User: One lysine of my target, a helix-turn-helix transcriptional regulator, is ringed by side chains from both helices of a 67-residue minibinder.

The target is: MKTATMRSACPISCTLDVLGDKWSLLIMRDLLLFGTNSFGEFLLSDEKIARNILADRLEVLVKEAFIVKEVSPDNKSKFLYYPTKKGVDLVPMLLQLAAWSQKHNPSCKPKKEVAAYTDSKGKAMRDLKKRIRQ

The starting binder is: SQEQEDRQDRRYIRNQRRKLREARARLAAAEASGEASEEDLEMMRDFIEFMEVALEYVEESLAARNQ

In silico complex, binder last:
């Protein structure tokens, strides 16, 4: 599936071939926006991903170079996950998915971690930090 | 309830501070090794900034509720 024949050259279709399941973007959301970086933490998601599905999806995301898997420096029996540049490049897409859903579904409410990037206060904080670093 | 929200936020803040320390250490190790590209180092810095933004937002939210 994820390494199967490309259905078309359309970039949206290409994205769905890799990230079009129910879980991959939620795992990337948890890593990139919520700070989740261990298997046990990913299992605690509100969407209640099954252990076997999580294991499979993390393996695919490593193979597709969205994340890297590293041995924890504090516990050699534990793995931590970190994003690659390809993975971090998903942040704007995740924020647009959230914005679209919030606009079109009144039942959707962002967690504070998402609001930090979409709320005008959170955006102003990021803009200020970048100006100070100049 | 506010008490439950405050407890959740304090737990989040504690965990995020730890993860920021880990990420900063990982960046420092990558800088010291000389093996990471400048593009990779900048990505690590950007990711740390994302974590800092979210942490600060939650910290401010908690502080505002307890005034």
């Amino acid at each position: 599936m994820k390494t199967a024949t490309m259905r078309s050259a359309c970039p949206i279709s290409c994205t769905l071939d890799v990230l079009g399941d129910k879980w991959s973007l939620l795992i990337m959301r948890d890593l990139l926006l919520f700070g989740t970086n261990s298997f046990g933490e990913f299992l605690l998601s509100d969407e209640k991903i099954a252990r076997n599905i999580l294991a499979d999806r993390l393996e695919v995301l490593v193979k597709e170079a969205f994340i890297v898997k590293e041995v924890s420096p504090d516990n050699k029996s534990k793995f931590l996950y970190y994003p690659t540049k390809k993975g971090v490049d998903l942040v704007p897409m995740l924020l647009q998915l959230a914005a679209w859903s919030q606009k079109h579904n009144p039942s959707c409410k962002p967690k504070k971690e998402v609001a930090a990037y979409t709320d005008s206060k959170g955006k102003a904080m990021r803009d200020l930090k970048k100006r100070i670093r100049q | 309830s506010q008490e439950q929200e405050d407890r959740q936020d304090r737990r989040y803040i504690r965990n995020q501070r730890r993860k920021l320390r880990e990420a900063r250490a990982r960046l420092a190790a990558a800088e010291a090794s000389g093996e990471a590209s400048e593009e990779d180092l900048e990505m690590m810095r950007d990711f740390i900034e994302f974590m800092e933004v979210a942490l600060e937002y939650v910290e401010e939210s908690l502080a505002a509720r307890n005034q």

How is each mutation judged?

Reply: Each candidate is compared with the incumbent, the best design so far. All structures and binding effects here, including those around that lysine, Lys112, are inferred by computation and not observed.

User: What does V53G in helix 2 do?

Reply: It is predicted to be harmless. Glycine gives up the valine's contact with target Tyr117, which suggests that contact is dispensable. The starting design remains the incumbent.

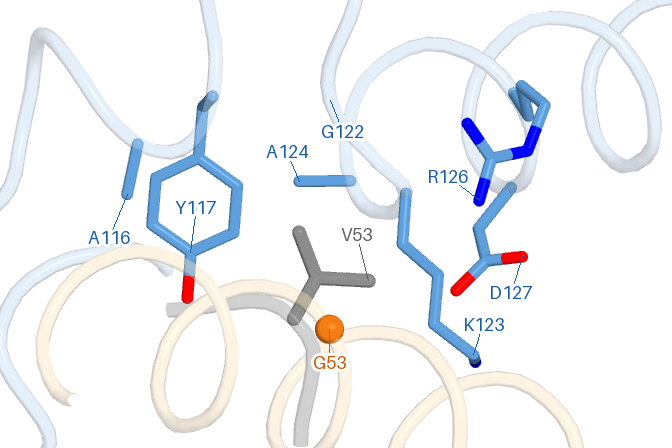
V53G is shown near target Ala116 and Tyr117, with the old side chain gray, the new residue orange and the target blue. These views use one predicted model apiece and draw its polar contacts as dashes; a bond that most other predictions lack is treated as absent in the text.

User: And E39D with F47Y, both in helix 2?

Reply: Predicted affinity is about unchanged, so neither is kept. The shorter Asp39 loses target Lys85, while Tyr47 trades target Leu32 for Tyr82 and Leu31, hydrogen-bonding to the latter's backbone. Gains and losses may cancel.

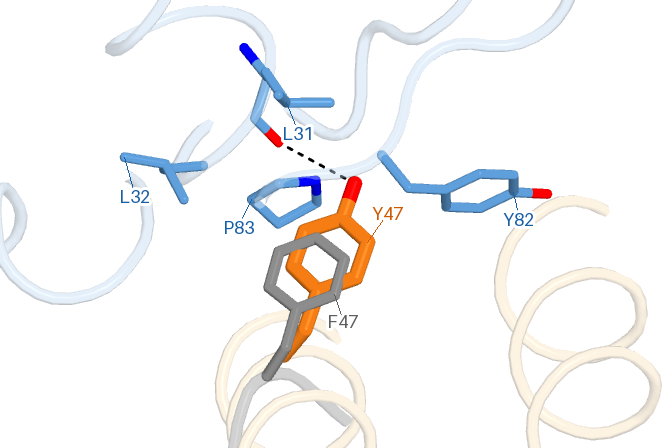
F47Y is shown among target Leu31, Leu32, Tyr82 and Pro83.

User: What about A54Y and Y57F, further along that helix?

Reply: The candidate is predicted to bind worse and has no reliable placement. Binder Ala54 lies against target Tyr117, where tyrosine may crowd, and Phe57 lacks the hydroxyl for hydrogen-bonding to target Asp119. Either could be responsible.

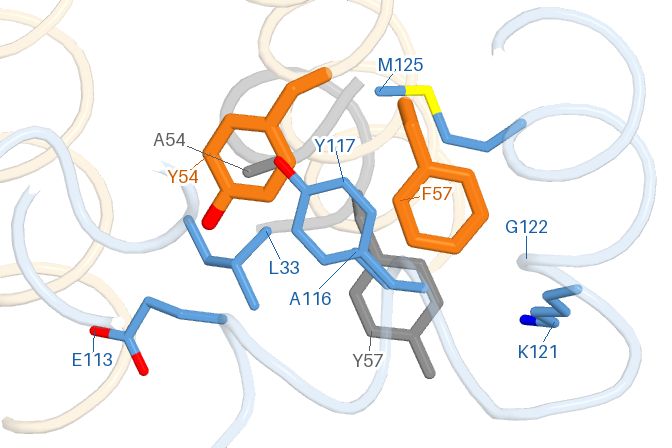
A54Y and Y57F appear near target Glu113, Ala116 and Tyr117.

User: How does E5F, in helix 1, fare with E39A?

Reply: It ranks lower, with its binding geometry uncertain. In the incumbent, Glu5 forms a salt bridge with target Lys112 and Glu39 touches target Lys85, so removing acids beside these lysines plausibly costs attraction.

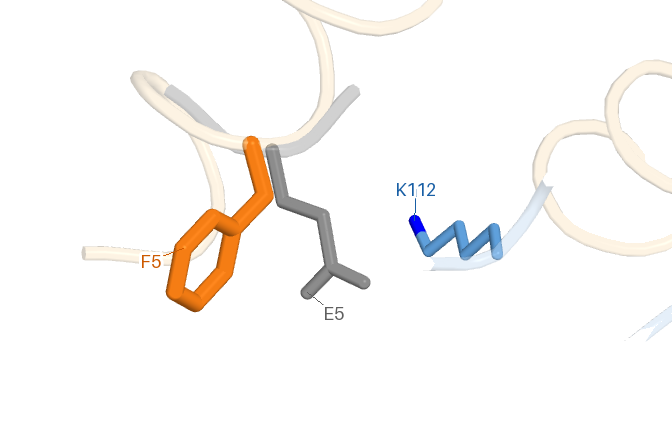
E5F is shown beside target Lys112.

User: What happens with R26G in helix 1 and E49D in helix 2?

Reply: Predicted affinity decreases sharply, and no dependable complex emerges. Binder Arg26 pairs with target Glu70 and rests on Tyr82, whereas binder Glu49 only grazes the target. Replacing arginine with helix-weakening glycine seems the likelier cause, though it is not isolated.

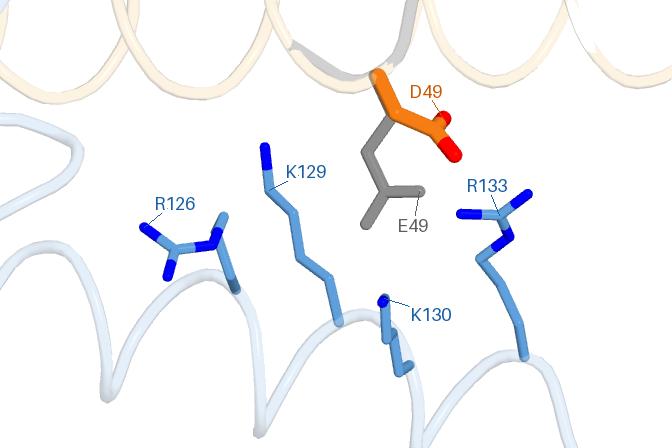
E49D, overlaid on the incumbent's pose, appears near target Lys129, Lys130 and Arg133.

User: And V58A, late in helix 2?

Reply: It is predicted to be harmful. The valine leans on target Lys112, and alanine may be too short to cover that lysine's hydrocarbon stem, although the new arrangement is unresolved.

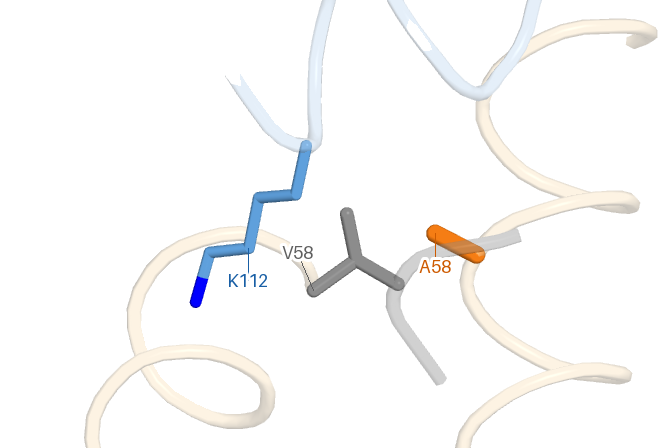
V58A is shown next to target Lys112.

User: What about E5H with E60Y, near opposite ends of the chain?

Reply: This candidate ranks lower and cannot be placed reliably. Mostly neutral histidine is a poor substitute in the salt bridge to target Lys112. Binder Glu60 has no stable partner, so contacts cannot explain any contribution from it.

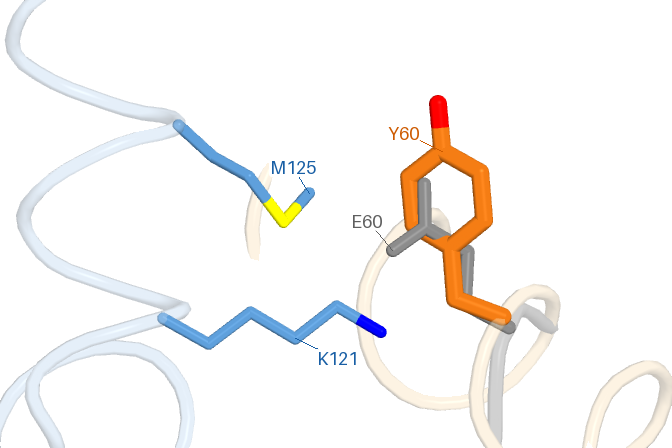
E60Y appears with target Lys121 and Met125.

User: How about R18Q in helix 1 with F50Y in helix 2?

Reply: The pair is predicted to be harmless, but is not adopted. Gln18 drops the salt bridge to target Glu41. Tyr50 keeps the phenylalanine's contacts with target Val91 and Tyr117 and adds Val88, possibly compensating.

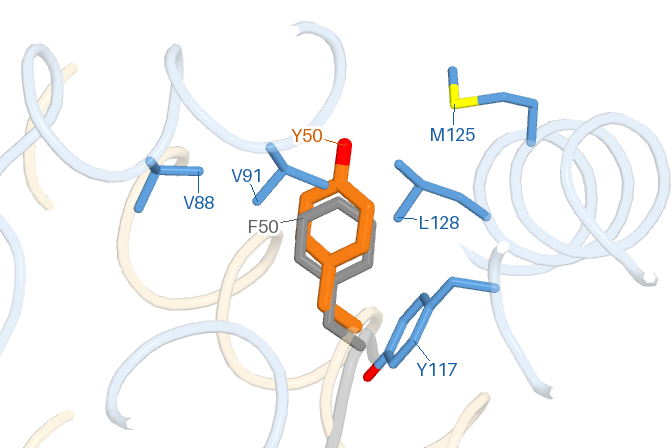
F50Y is shown with target Val88, Val91 and Tyr117.

User: And D9E with E22Q, both in helix 1?

Reply: Predicted affinity decreases, and the new contacts are unclear. Gln22 should ease repulsion from target Asp74, so the cost may come from lengthening binder Asp9, which forms a salt bridge with target Lys112.

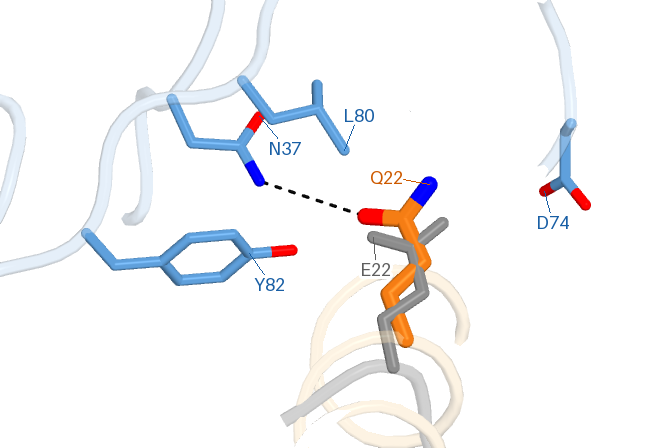
E22Q appears near target Asn37, Asp74 and Tyr82.

User: What does D9N do alongside E60S?

Reply: The candidate is predicted to bind worse, without a trustworthy structure. Asparagine keeps aspartate's size but loses the charge facing target Lys112. Both length and charge may matter at binder position 9, though neither mutation there comes alone.

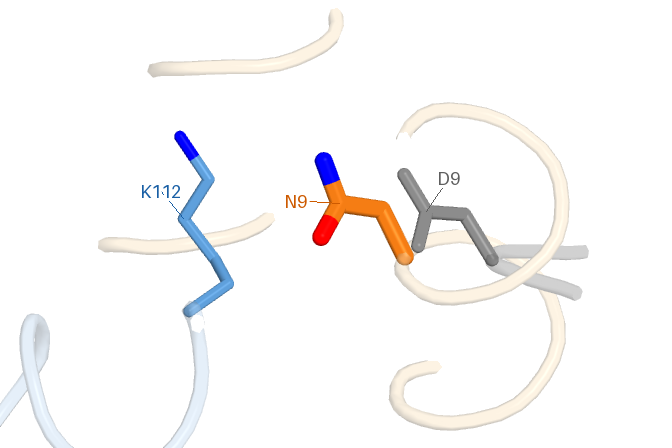
D9N is shown beside target Lys112.

User: What about F47D?

Reply: It ranks far lower, with no convincing bound arrangement. The phenylalanine sits against target Leu32 and Pro83. Aspartate probably both forfeits that packing and brings a charge onto a nonpolar patch.

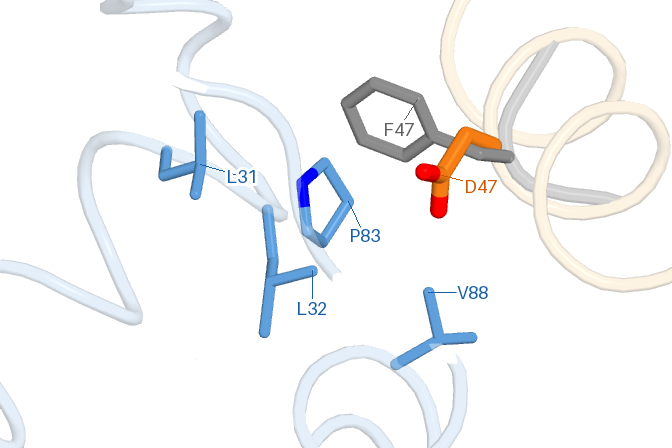
F47D, overlaid on the incumbent's pose, appears among target Leu31, Leu32, Pro83 and Val88.

User: And Y57W with E60D?

Reply: Together they are predicted to be harmful, leaving the fit uncertain. Binder Tyr57 lies along target Lys112, Ala115 and Ala116 and hydrogen-bonds to Asp119. Tryptophan may be too bulky there, and aspartate may weaken the helix.

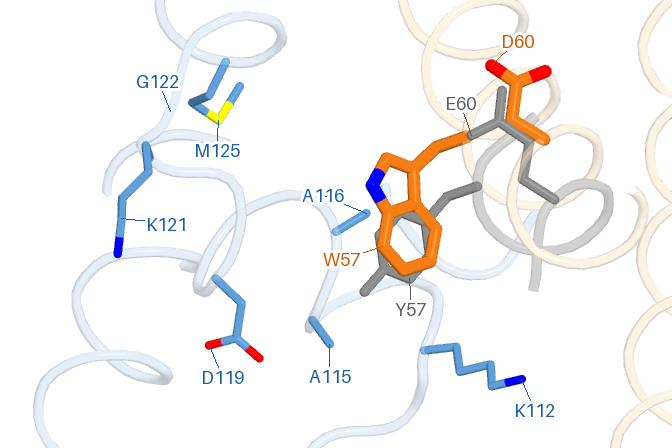
Y57W and E60D are shown near target Lys112, Ala115, Ala116 and Asp119.

User: How does E39L fare?

Reply: Predicted affinity decreases. Leucine cannot offer target Lys85 an opposite charge, which would fit the tolerated aspartate candidate and the poorer alanine one. Without a reliable structure, that remains an inference.

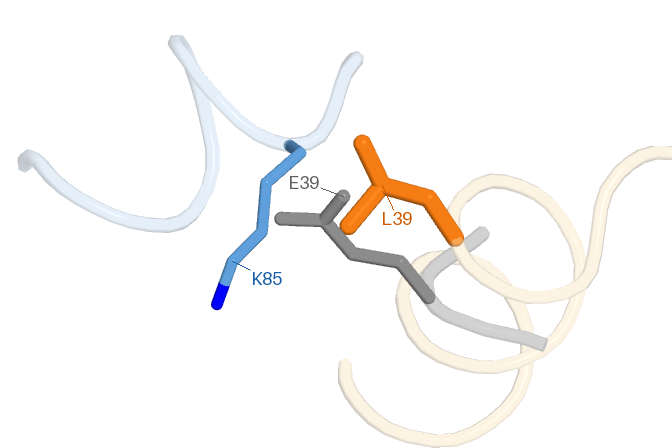
E39L appears beside target Lys85.

User: What about F50I with A54P?

Reply: This candidate is predicted to bind better and becomes the incumbent. Ile50 retains target Val91 and the backbone hydrogen bond to Tyr117, but its packing shifts from Tyr117 to Leu128. Binder position 54 exchanges target Tyr117 for Glu113. Proline often bends helices and may adjust the fit, but neither mutation can be credited alone.

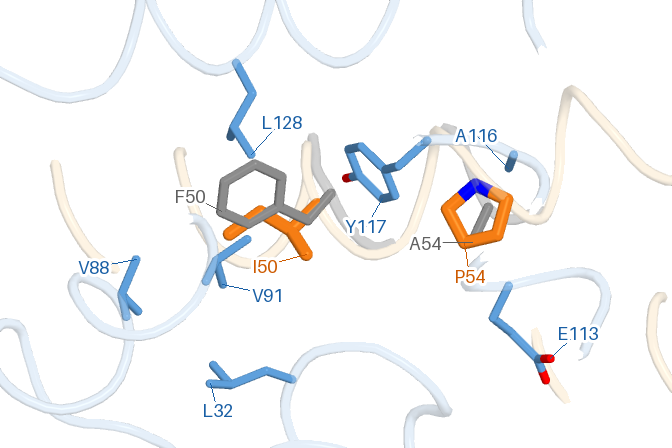
F50I and A54P are shown with target Val91, Glu113, Tyr117 and Leu128.

User: On that background, what do E22F and F47V do?

Reply: The pair ranks lower. Phe22 replaces an acid near target Asp74 and reaches Pro73 and Tyr82. However, Val47 loses the ring's grip on target Leu31, Leu32 and Pro83, and binder Ile50 leaves target Val91. Those losses probably outweigh the gain.

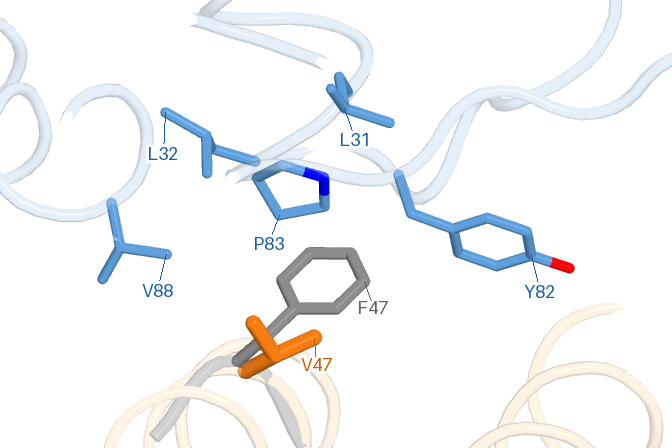
F47V appears among target Leu31, Leu32, Pro83 and Val88.

User: And I50L?

Reply: It is predicted to be harmful. Leucine still meets target Val91 but settles against Tyr117 instead of Leu128, and binder Phe47 loses target Leu32. The two side chains are isomers, so branching seems to matter.

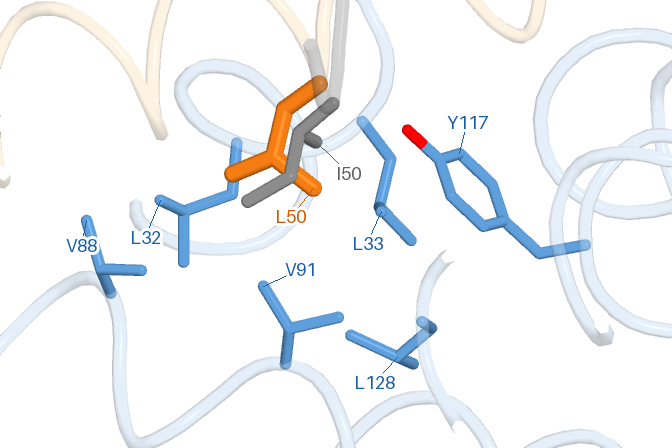
I50L is shown near target Leu32, Val91, Tyr117 and Leu128.

User: What does M43A, early in helix 2, do?

Reply: Predicted affinity increases, and the mutation is carried forward. Alanine keeps target Thr84 and Lys85 while giving up Pro83 and Val88. Binder Glu39 and Glu42 now reach target Lys85, the latter through a salt bridge, so removing bulk may let these acids approach.

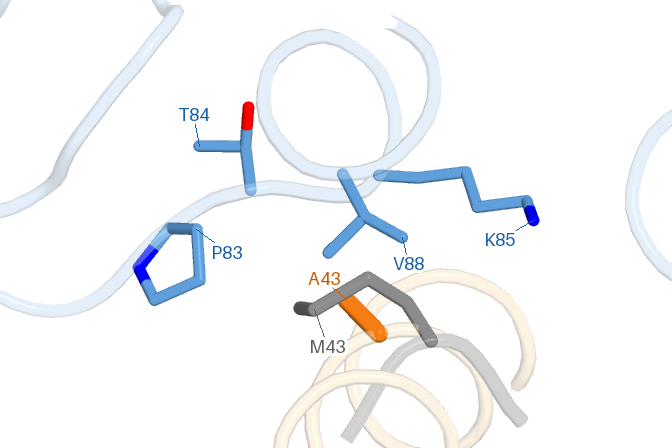
M43A appears with target Pro83, Thr84, Lys85 and Val88.

User: How about R26H?

Reply: The candidate is predicted to bind worse. Histidine touches target Glu70 and Tyr82 but lacks arginine's salt bridge, and binder Glu42 and Asp46 lose theirs to target Lys85. A long, positive side chain appears to help seat this region.

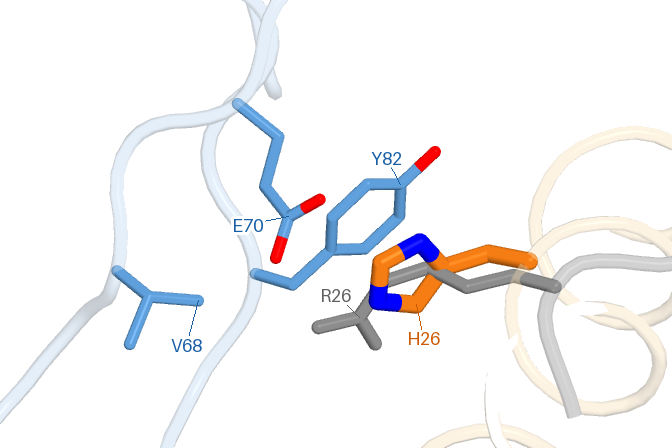
R26H is shown near target Val68, Glu70 and Tyr82.

User: And Y12F, in helix 1, with F47Y?

Reply: It ranks about level, so the incumbent stays. Phe12 touches target Glu113 as tyrosine does. Tyr47 keeps the ring's contacts and adds a hydrogen bond to the backbone of target Leu31, which may only repay the cost of taking its hydroxyl out of water.

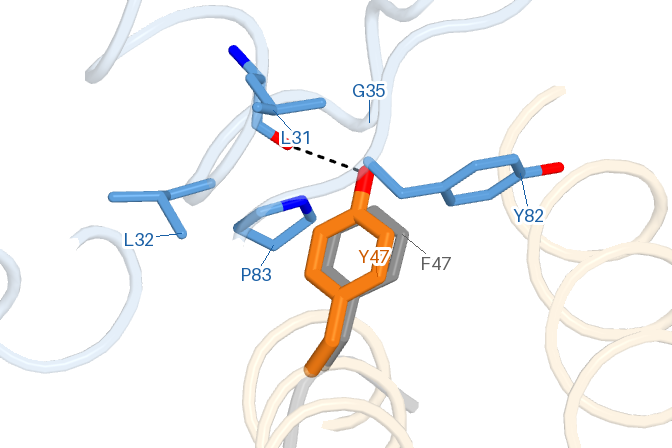
F47Y appears among target Leu31, Leu32, Tyr82 and Pro83.

User: Which design is best overall?

Reply: The one carrying M43A, F50I and A54P, which is predicted to bind far better than the start and has a confidently modelled interface.

Its sequence is: SQEQEDRQDRRYIRNQRRKLREARARLAAAEASGEASEEDLEAMRDFIEIMEVPLEYVEESLAARNQ

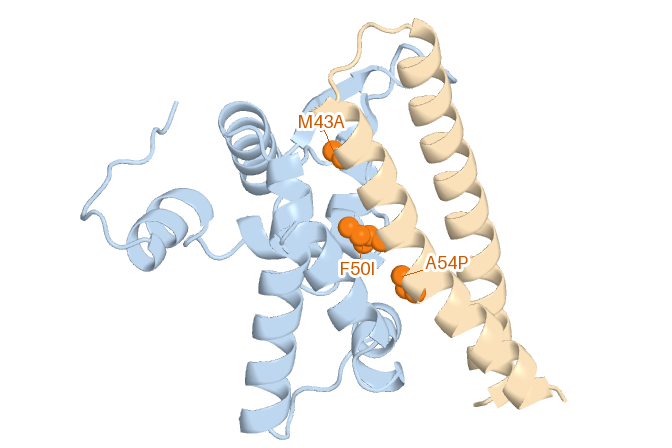
The whole complex shows the target in pale blue and the binder in pale orange, with M43A, F50I and A54P as orange spheres.

User: What does this target want from a binder?

Reply: The predictions favor a hydrophobic center. Binder position 47 wants an aromatic ring against target Leu31, Leu32, Tyr82 and Pro83. Isoleucine at 50, facing target Val91, does well together with proline at 54, as does a small alanine at 43 beside target Thr84 and Lys85.

Around that center they favor complementary charges: binder Arg26 for target Glu70, acids at 39, 42 and 46 for target Lys85, and binder Glu5 and Asp9 for target Lys112. Binder Val58 also covers that lysine, and Tyr57 reaches target Asp119. The evidence for positions 5, 9 and 57 comes only from paired mutations, and that for 42 and 46 only from contacts.

They disfavor aspartate or a small side chain at 47, leucine at 39 or 50, shortening Val58, and removing the positive charge at 26.